# Substitutions in a minibinder against an iron(III) transport ATP-binding protein

The target is the iron(III) transport system ATP-binding protein from Streptosporangium subroseum.

Target sequence: MRSNSSATRYRTTAIFGDAVLLPAVITGHTARCALGALTVRGEPAQGPAQVLIRPEQIEILDDGTGVPAVVGTVTYFGHDATVDLTIQPHGPDITARVGGTRTPCPGTPVHLAVNGLVTAFAERET

Starting binder: SRARERREMQIVVDYAERRLRRLIEGFERGDDPRELIKQTRGLLAFLAWTIRENRAKGFRGELREAKRLYREAVRLLERAERRAQ

Computed backbone of the complex, before any changes:
């Protein structure tokens, strides 16, 4: 055991990084969700959907553009970190993955954008 | 086009209303308040983004409806939080 149990637990969980599923509505190739208007890959079904967003697709911005959020816990593993975020004003909570050389301070306000294409899954019953 | 944008906003608002109705029904039926809190917070973020994105577009009826839904969702969140305590 190089690190104690906490480092081992973080390394295992953080390395596999969990995707975020958000409810959305699709018109054309655009999914509108709590993280904004996102471009969907492929030919998505129209109407209600869930969109899959990977933690590395979430960019943390300090220029006031994007979706407001507050930084929660920052967890380091090697050269990367995961950043827990609460979308303002009421949530939800999501996780971004960033390089470990530049991480935001817990408790600070930031703004979020999503890079790249997302995957959509049609919702049953709409 | 402006007509398309208005239609897209109406689709978004109609979707949010259906989500809110299902959450209210779930609350009344006694669904798990922790799951209701999570889903209602998600809906609030969705509505907040919708309101912000459309504030200057001039679709006043749709915007008013979105704001009404937001306030109703806040009340639901408060009720669910109290039940979870």
């Amino acid at each position: 055991m190089r690190s104690n149990s906490s480092a081992t637990r973080y390394r295992t969980t953080a390395i596999f990084g969990d995707a975020v599923l958000l409810p959305a509505v699709i018109t054309g190739h655009t999914a509108r969700c709590a993280l904004g208007a996102l471009t969907v890959r492929g030919e998505p079904a129209q109407g209600p959907a869930q969109v899959l967003i990977r933690p590395e697709q979430i960019e943390i911005l300090d220029d006031g553009t994007g979706v407001p959020a507050v930084v929660g816990t920052v967890t380091y593993f090697g050269h990367d970190a995961t950043v827990d975020l609460t979308i303002q004003p009421h949530g939800p909570d999501i996780t971004a993955r960033v390089g470990g050389t530049r991480t935001p301070c817990p408790g600070t306000p930031v703004h979020l954008a999503v890079n790249g294409l997302v995957t959509a899954f049609a919702e049953r019953e709409t | 086009s402006r007509a398309r944008e208005r239609r897209e906003m109406q689709i978004v608002v109609d979707y949010a209303e259906r989500r809110l109705r299902r959450l209210i029904e779930g609350f009344e039926r006694g669904d798990d308040p922790r799951e209701l809190i999570k889903q209602t917070r998600g809906l609030l973020a969705f509505l907040a983004w919708t309101i912000r994105e459309n504030r200057a577009k001039g679709f006043r009826g749709e915007l008013r409806e979105a704001k009404r839904l937001y306030r109703e969702a806040v009340r639901l969140l408060e009720r669910a939080e109290r039940r979870a305590q």

All structures and binding effects here are computed rather than measured, so they may be mistaken.

## Y15N + R19L + W49F + Y70F

Each mutant is compared with the reference, the best design so far, initially the starting binder. Binder Tyr15 hydrogen-bonds to the target's Ala24 backbone, Arg19 rests on target Pro23, Trp49 covers target Arg32, Gly36 and Ala37, and Tyr70 hydrogen-bonds to target His90. What if all four shrink?

Prediction: A large loss, with no reliable placement on the target. Removing hydrogen-bonding groups and contact area together may be too costly.

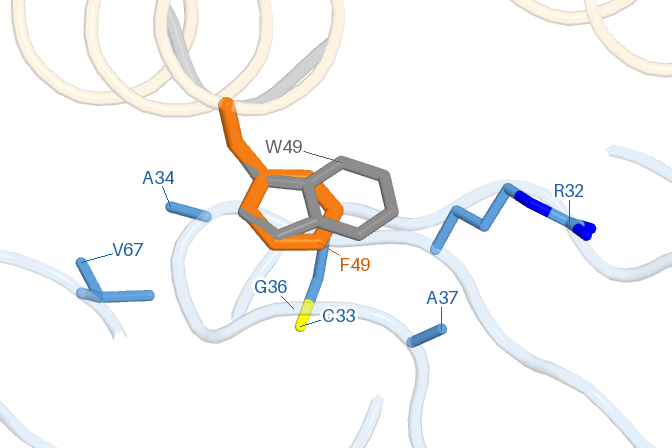
Binder W49F near target Arg32, Gly36 and Ala37, with the old side chain gray, the new one orange and target residues blue. Each close-up shows one of several predicted models, with close polar atoms joined by dashes; the text follows the consensus of the predictions, so the two can differ.

## Y15W

Besides its hydrogen bond, Tyr15 on the binder's first helix lies against target Ala24, Val25 and Pro48. How does a bigger ring fare?

Prediction: Far below the reference, and the binding geometry becomes uncertain. Tryptophan is still aromatic, so the site probably depends on tyrosine's shape, its hydroxyl or both.

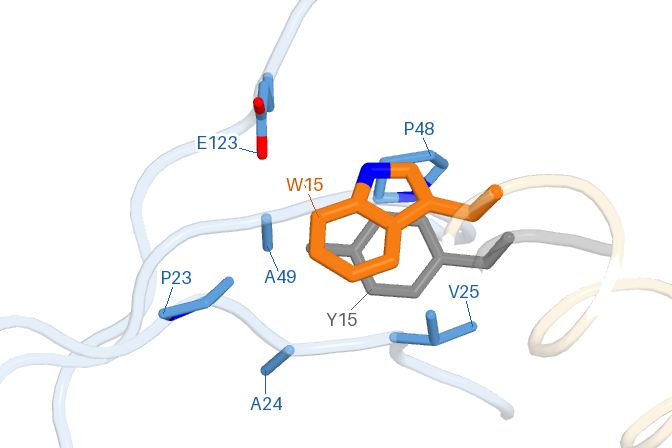
Binder Y15W beside target Ala24, Val25 and Pro48.

## R22I + A45I + W49F

Binder Arg22 forms a salt bridge with target Glu125, Ala45 grazes target Ala34, Ile87, Gly91 and Pro92, and Trp49 lies over target Arg32. Do purely hydrophobic replacements suit?

Prediction: They are predicted to weaken binding sharply, leaving no dependable complex. Isoleucine cannot form the salt bridge and may crowd position 45.

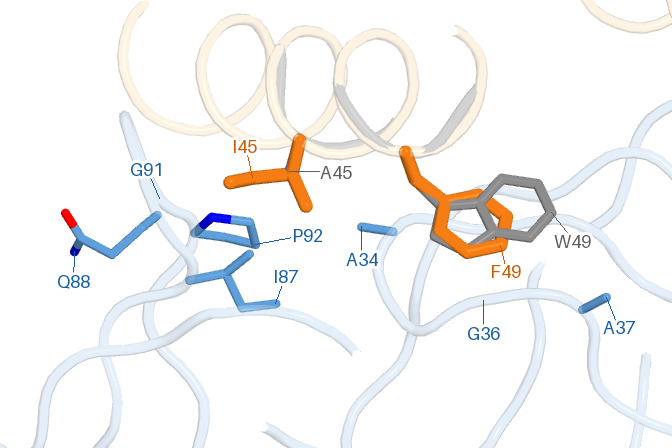
Binder W49F and A45I near target Ala34, Gly36 and Pro92.

## I11E

Ile11, on the binder's first helix, sits against target Thr27. What does a negative charge do here?

Prediction: A large gain, making this mutant the reference. Glu11 only brushes Thr27. Binder Tyr15 trades its contacts with target Ala24 for packing on Pro23 and a hydrogen bond to Glu123. Binder Arg41 gains a hydrogen bond to the target's Gly91 backbone, while binder Phe46 leaves target Arg32. Glutamate may suit this polar edge and let the binder settle differently, though its own contacts do not explain the gain.

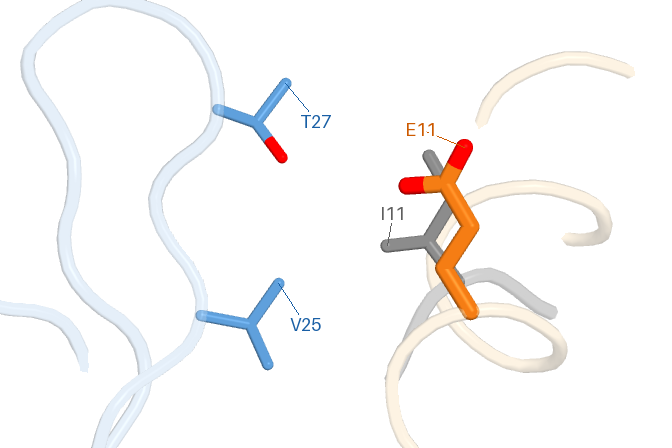
Binder I11E beside target Val25 and Thr27.

## R19V + A45N + V74G

Binder Arg19 touches target Pro23, while Ala45 and Val74 lightly meet target Ala34 and His90, respectively. Can these positions take valine, asparagine and glycine?

Prediction: The mutant scores far below the reference and has no settled position. Valine may fall short of Pro23, and glycine could loosen the binder's third helix.

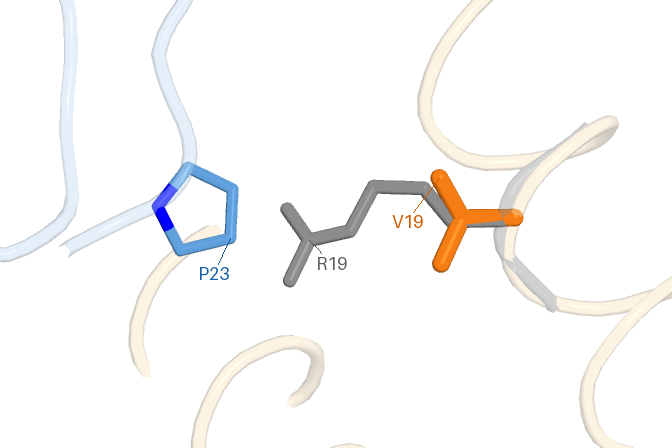
Binder R19V beside target Pro23.

## E8D + R18K + A48L + W49Y

Binder Glu8 and Arg18 form salt bridges with target Arg32 and Glu125, respectively. Ala48 skims target Pro89, and Trp49 spans target Arg32, Ala34, Gly36 and Ala37. Is keeping each residue's chemical class enough?

Prediction: The set is predicted to be strongly deleterious, with no trustworthy structure. Charge is preserved but reach and shape change, which may spoil the fit.

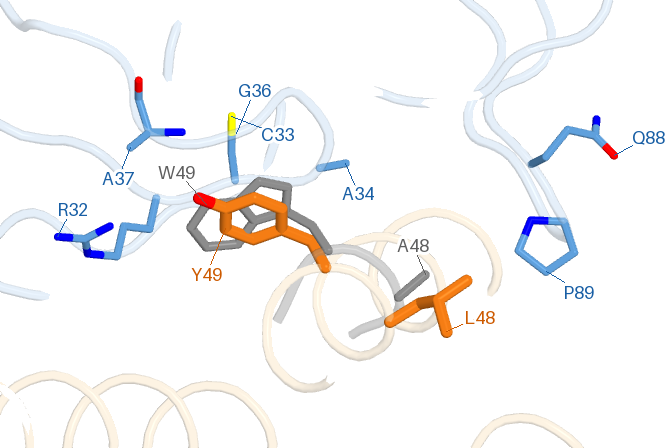
Binder W49Y and A48L near target Arg32, Ala34 and Pro89.

## R18E + F46E + A48R

Binder Arg18 pairs with target Glu125, Phe46 rests on target Cys33, and Ala48 just reaches target Pro89. What follows from placing new charges here?

Prediction: A steep loss, and the docking is unresolved. Glu18 would likely repel target Glu125, while Glu46 puts a charge against a largely nonpolar side chain.

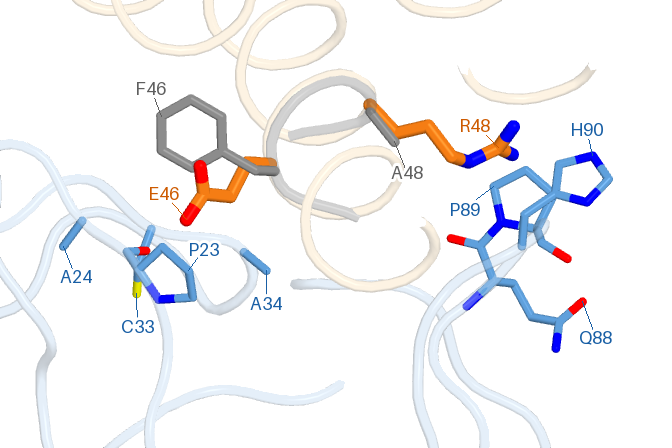
Binder F46E and A48R near target Cys33 and Pro89.

## Y15I + R41T + W49Q + Y70T

Binder Tyr15 hydrogen-bonds to target Glu123, and Arg41 engages target Gly91, Pro92 and Asp93. Trp49 covers the target's strand and loop around Ala34, and Tyr70 meets target His90. Can smaller side chains stand in?

Prediction: Binding is predicted to weaken greatly, and no clear arrangement emerges. Three aromatic surfaces and the salt bridge to Asp93 go at once, so their costs cannot be separated.

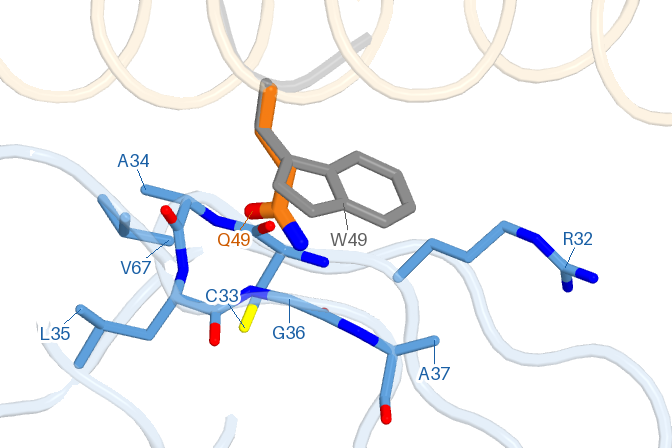
Binder W49Q near target Arg32, Ala34 and Gly36.

## R19K + R22A + A45F + A48Q

Binder Arg19 lies on target Pro23. Arg22, Ala45 and Ala48 make only glancing contact, with target Glu125, Ala34 and Pro89 among their neighbors. How much do such light contacts matter?

Prediction: This mutant falls far below the reference, its orientation in doubt. Light contact need not mean spare room, and phenylalanine at 45 may hold the surfaces apart.

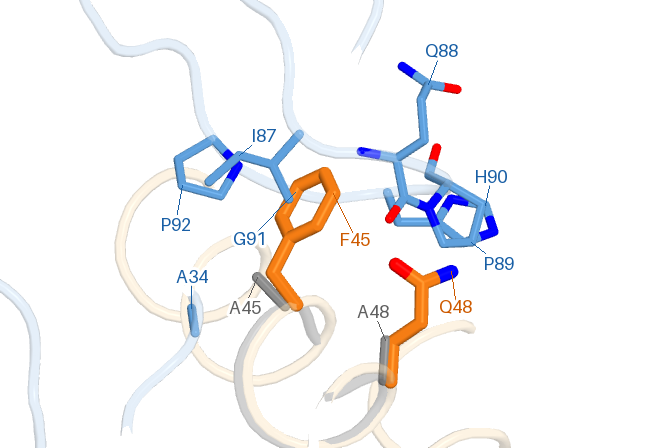
Binder A45F and A48Q near target Ala34, Pro89 and Pro92.

## V12Y

Val12, on the binder's first helix, nestles against target Val25 and Arg32. What does tyrosine bring?

Prediction: A large loss. Tyr12 keeps both contacts and hydrogen-bonds to Arg32. Binder Arg19 gains a salt bridge to target Glu123, and binder Phe46 reaches target Val25. However, binder Glu8 and Trp49 lose their packing on target Thr27 and Ala37, respectively. The ring may shift its neighbors, and extra contacts alone do not ensure a better score.

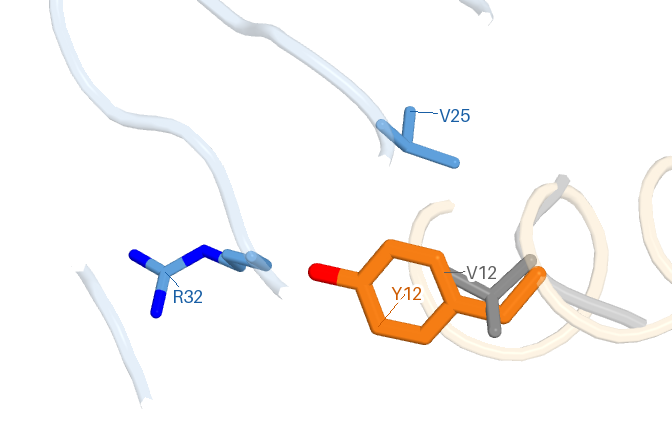
Binder V12Y beside target Val25 and Arg32.

## Y15N + R18K + A48L + V74H

Binder Tyr15 touches target Pro23, Val25, Pro48 and Glu123, and Arg18 pairs with target Glu125. Ala48 and Val74 graze target Pro89 and His90. What happens when bulk moves from the first pair to the second?

Prediction: The exchange is predicted to be highly deleterious, without a credible docking. Asparagine is probably too short to reproduce tyrosine's packing and hydrogen bond, though the other substitutions may contribute.

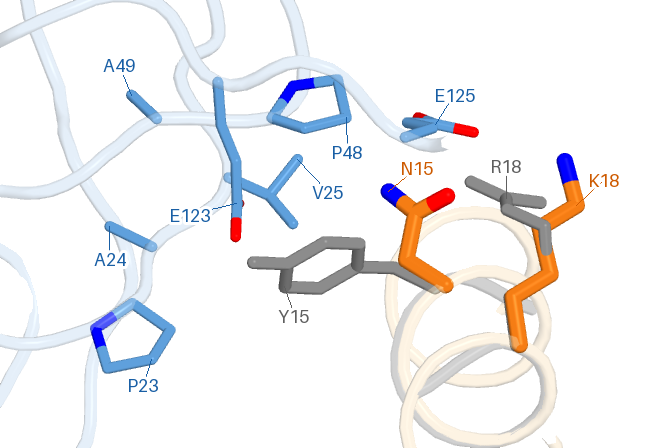
Binder Y15N and R18K near target Val25, Glu123 and Glu125.

## E11Q + A45S + F46L + A48H

Binder Phe46 contacts target Cys33, while Glu11, Ala45 and Ala48 skirt target Thr27, Ala34 and Pro89, respectively. How does this mostly mild set score?

Prediction: Well below the reference, a large drop with no firm placement. The lost charge at 11, the lost ring at 46 and the added bulk at 45 and 48 are all plausible causes.

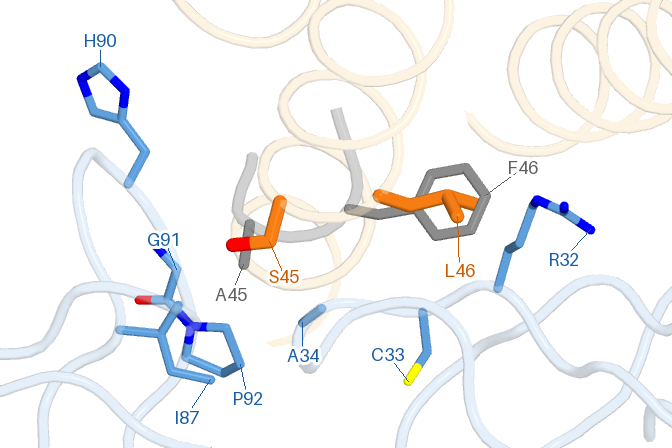
Binder F46L and A45S near target Cys33, Ala34 and Pro92.

## E81R

Glu81, near the end of the binder's third helix, has no lasting target contact. Does reversing its charge matter?

Prediction: The substitution is predicted to be neutral and is not kept. Arg81 also stays clear of the target, which likely explains the indifference.

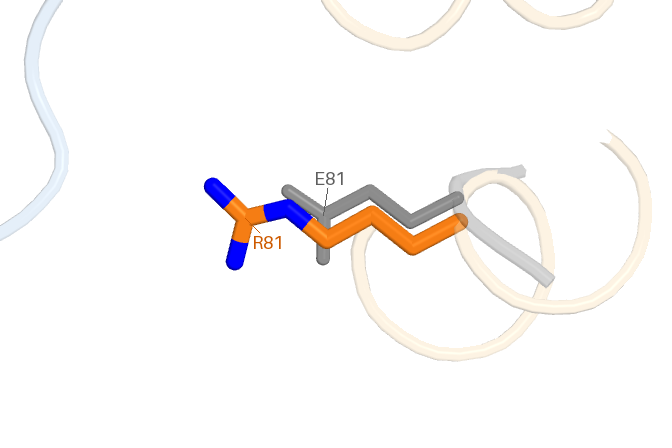
Binder E81R, with no target residue close enough to show.

## Y15H + L44I + Y70F

Binder Tyr15 hydrogen-bonds to target Glu123, while Leu44 and Tyr70 both lean on target His90. Can close chemical relatives do these jobs?

Prediction: A heavy loss, with the complex poorly defined. Histidine has less reach than tyrosine, and the other two substitutions may disturb the fit around His90.

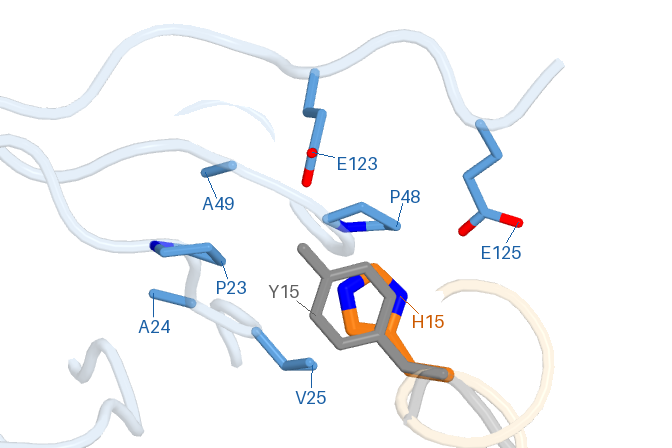
Binder Y15H near target Val25, Pro48 and Glu123.

## Y15S + R41L + L44I + F46R

Binder Tyr15 lies on target Val25 and Pro48, Arg41 pairs with target Asp93, Leu44 meets target His90, and Phe46 meets target Cys33. What if polar and nonpolar groups are redistributed?

Prediction: The mutant is predicted to bind much more weakly, in no definite orientation. Leucine cannot pair with Asp93, serine offers little packing surface, and Arg46 may be repelled by target Arg32.

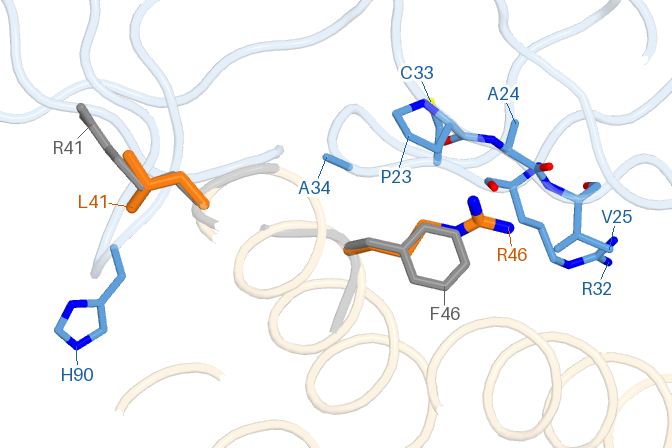
Binder R41L and F46R near target Arg32, Cys33 and His90.

## E8Q + E11P + A48F + L77A

Binder Glu8 pairs with target Arg32 and joins Glu11 beside target Thr27. Ala48 borders target Pro89, and Leu77 touches target His90. How do these four replacements fare?

Prediction: They score far lower, and the binder cannot be placed with confidence. Glutamine forfeits the salt bridge, and proline, lacking a backbone NH, probably distorts the first helix.

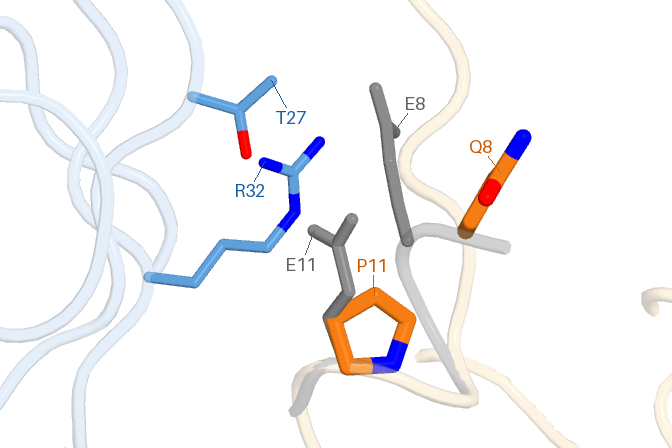
Binder E8Q and E11P near target Thr27 and Arg32.

## R18H + R19V + R41N + F46Y

Binder Arg18, Arg19 and Arg41 reach target Glu125, Pro23 and Asp93, respectively, and Phe46 sits on target Cys33. What comes of shortening the arginines and adding a hydroxyl?

Prediction: A major loss, with an uncertain binding mode. The shorter, largely uncharged side chains are unlikely to sustain the two salt bridges.

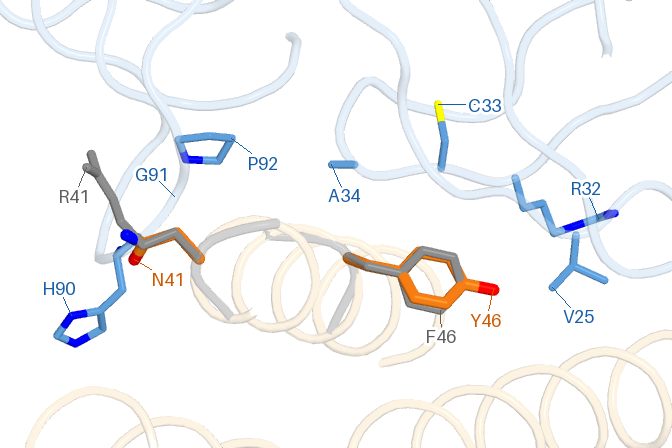
Binder F46Y and R41N near target Cys33, Gly91 and Pro92.

## R4E + R34E + T40I + N54S

Binder Arg4 is on the first helix, and Arg34, Thr40 and Asn54 are on the second. None touches the target consistently. Can changing them affect the score?

Prediction: Together they are predicted to strengthen binding, and this mutant becomes the reference. The new residues also stay off the target, and binder Trp49 loses contact with target Ala37. The contacts do not explain the gain, which might reflect lower net charge or a steadier fold.

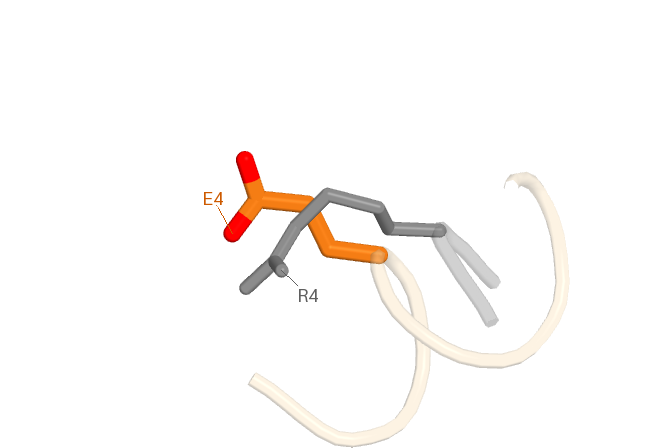
Binder R4E, with no target residue close enough to show.

## A16Q + R19M + A45G

Binder Ala16 has no regular target contact, Arg19 lies on target Pro23, and Ala45 grazes target Ala34, Ile87, Gly91 and Pro92. What do glutamine, methionine and glycine change?

Prediction: The trio is predicted to be beneficial and is kept. Met19 retains Pro23, Gly45 no longer reaches Ile87, and Gln16 stays off the target. Binder Phe46 gains target Pro23 and Ala24, and binder Arg22 gains a salt bridge to target Glu123. Binder Tyr15 and Arg41 stop packing on target Pro23 and Gly91, respectively. Methionine may offer reach without charge, and glycine a closer approach, but neither is tested alone.

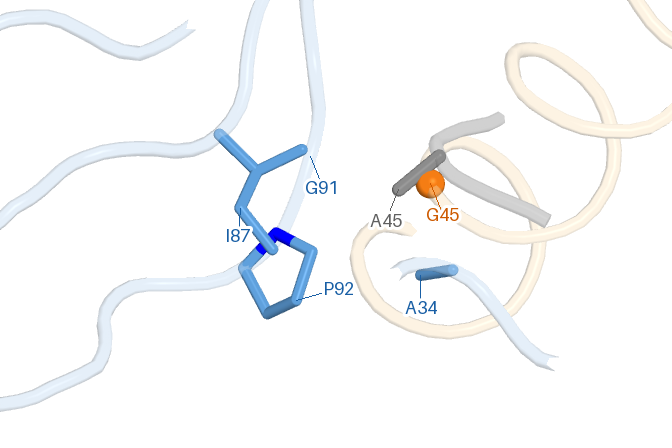
Binder A45G near target Ala34, Ile87, Gly91 and Pro92.

## The resulting design

The best design carries R4E + I11E + A16Q + R19M + R34E + T40I + A45G + N54S. It scores far above the starting binder, with a confidently modelled interface.

Final binder: SRAEERREMQEVVDYQERMLRRLIEGFERGDDPEELIKQIRGLLGFLAWTIRESRAKGFRGELREAKRLYREAVRLLERAERRAQ

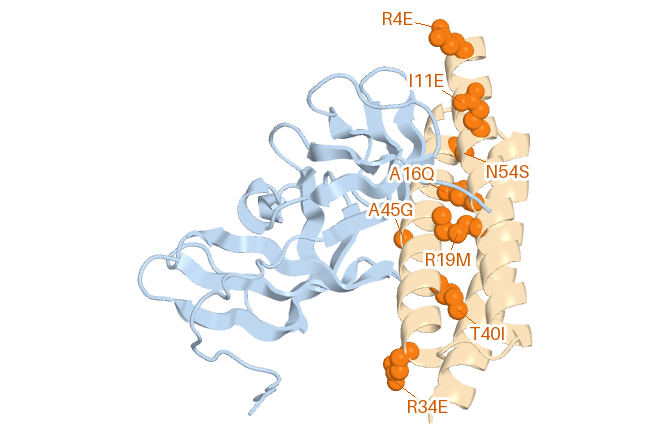
The final complex, with the target pale blue, the binder pale orange and side chains that differ from the start as orange spheres.

## What this target wants

On the binder's first helix, the predictions favor compact valine at 12 against target Val25 and Arg32, and tyrosine at 15, lying on target Val25 and Pro48 and hydrogen-bonding to Glu123. Glutamate is preferred over isoleucine at 11. These three preferences rest on single substitutions.

The remaining guidance comes from modelled contacts and combined substitutions, so it is less certain. Binder Phe46 and Trp49 provide broad aromatic surfaces over the target's Pro23 to Val25 and Arg32 to Gly36 stretches. Binder Met19 and Arg52 lay long side chains on target Pro23 and Pro68. Binder Leu44, Tyr70 and Val74 surround target His90, with the tyrosine adding a hydrogen bond. Complementary charges complete the interface: binder Glu8 with target Arg32, binder Arg22 with target Glu123 and Glu125, and binder Arg41 with target Asp93.

The predictions argue against tyrosine at 12 and tryptophan at 15. More tentatively, they favor keeping 45 and 48 small, avoiding charge at 46 and proline in the first helix, and not replacing several contact residues at once.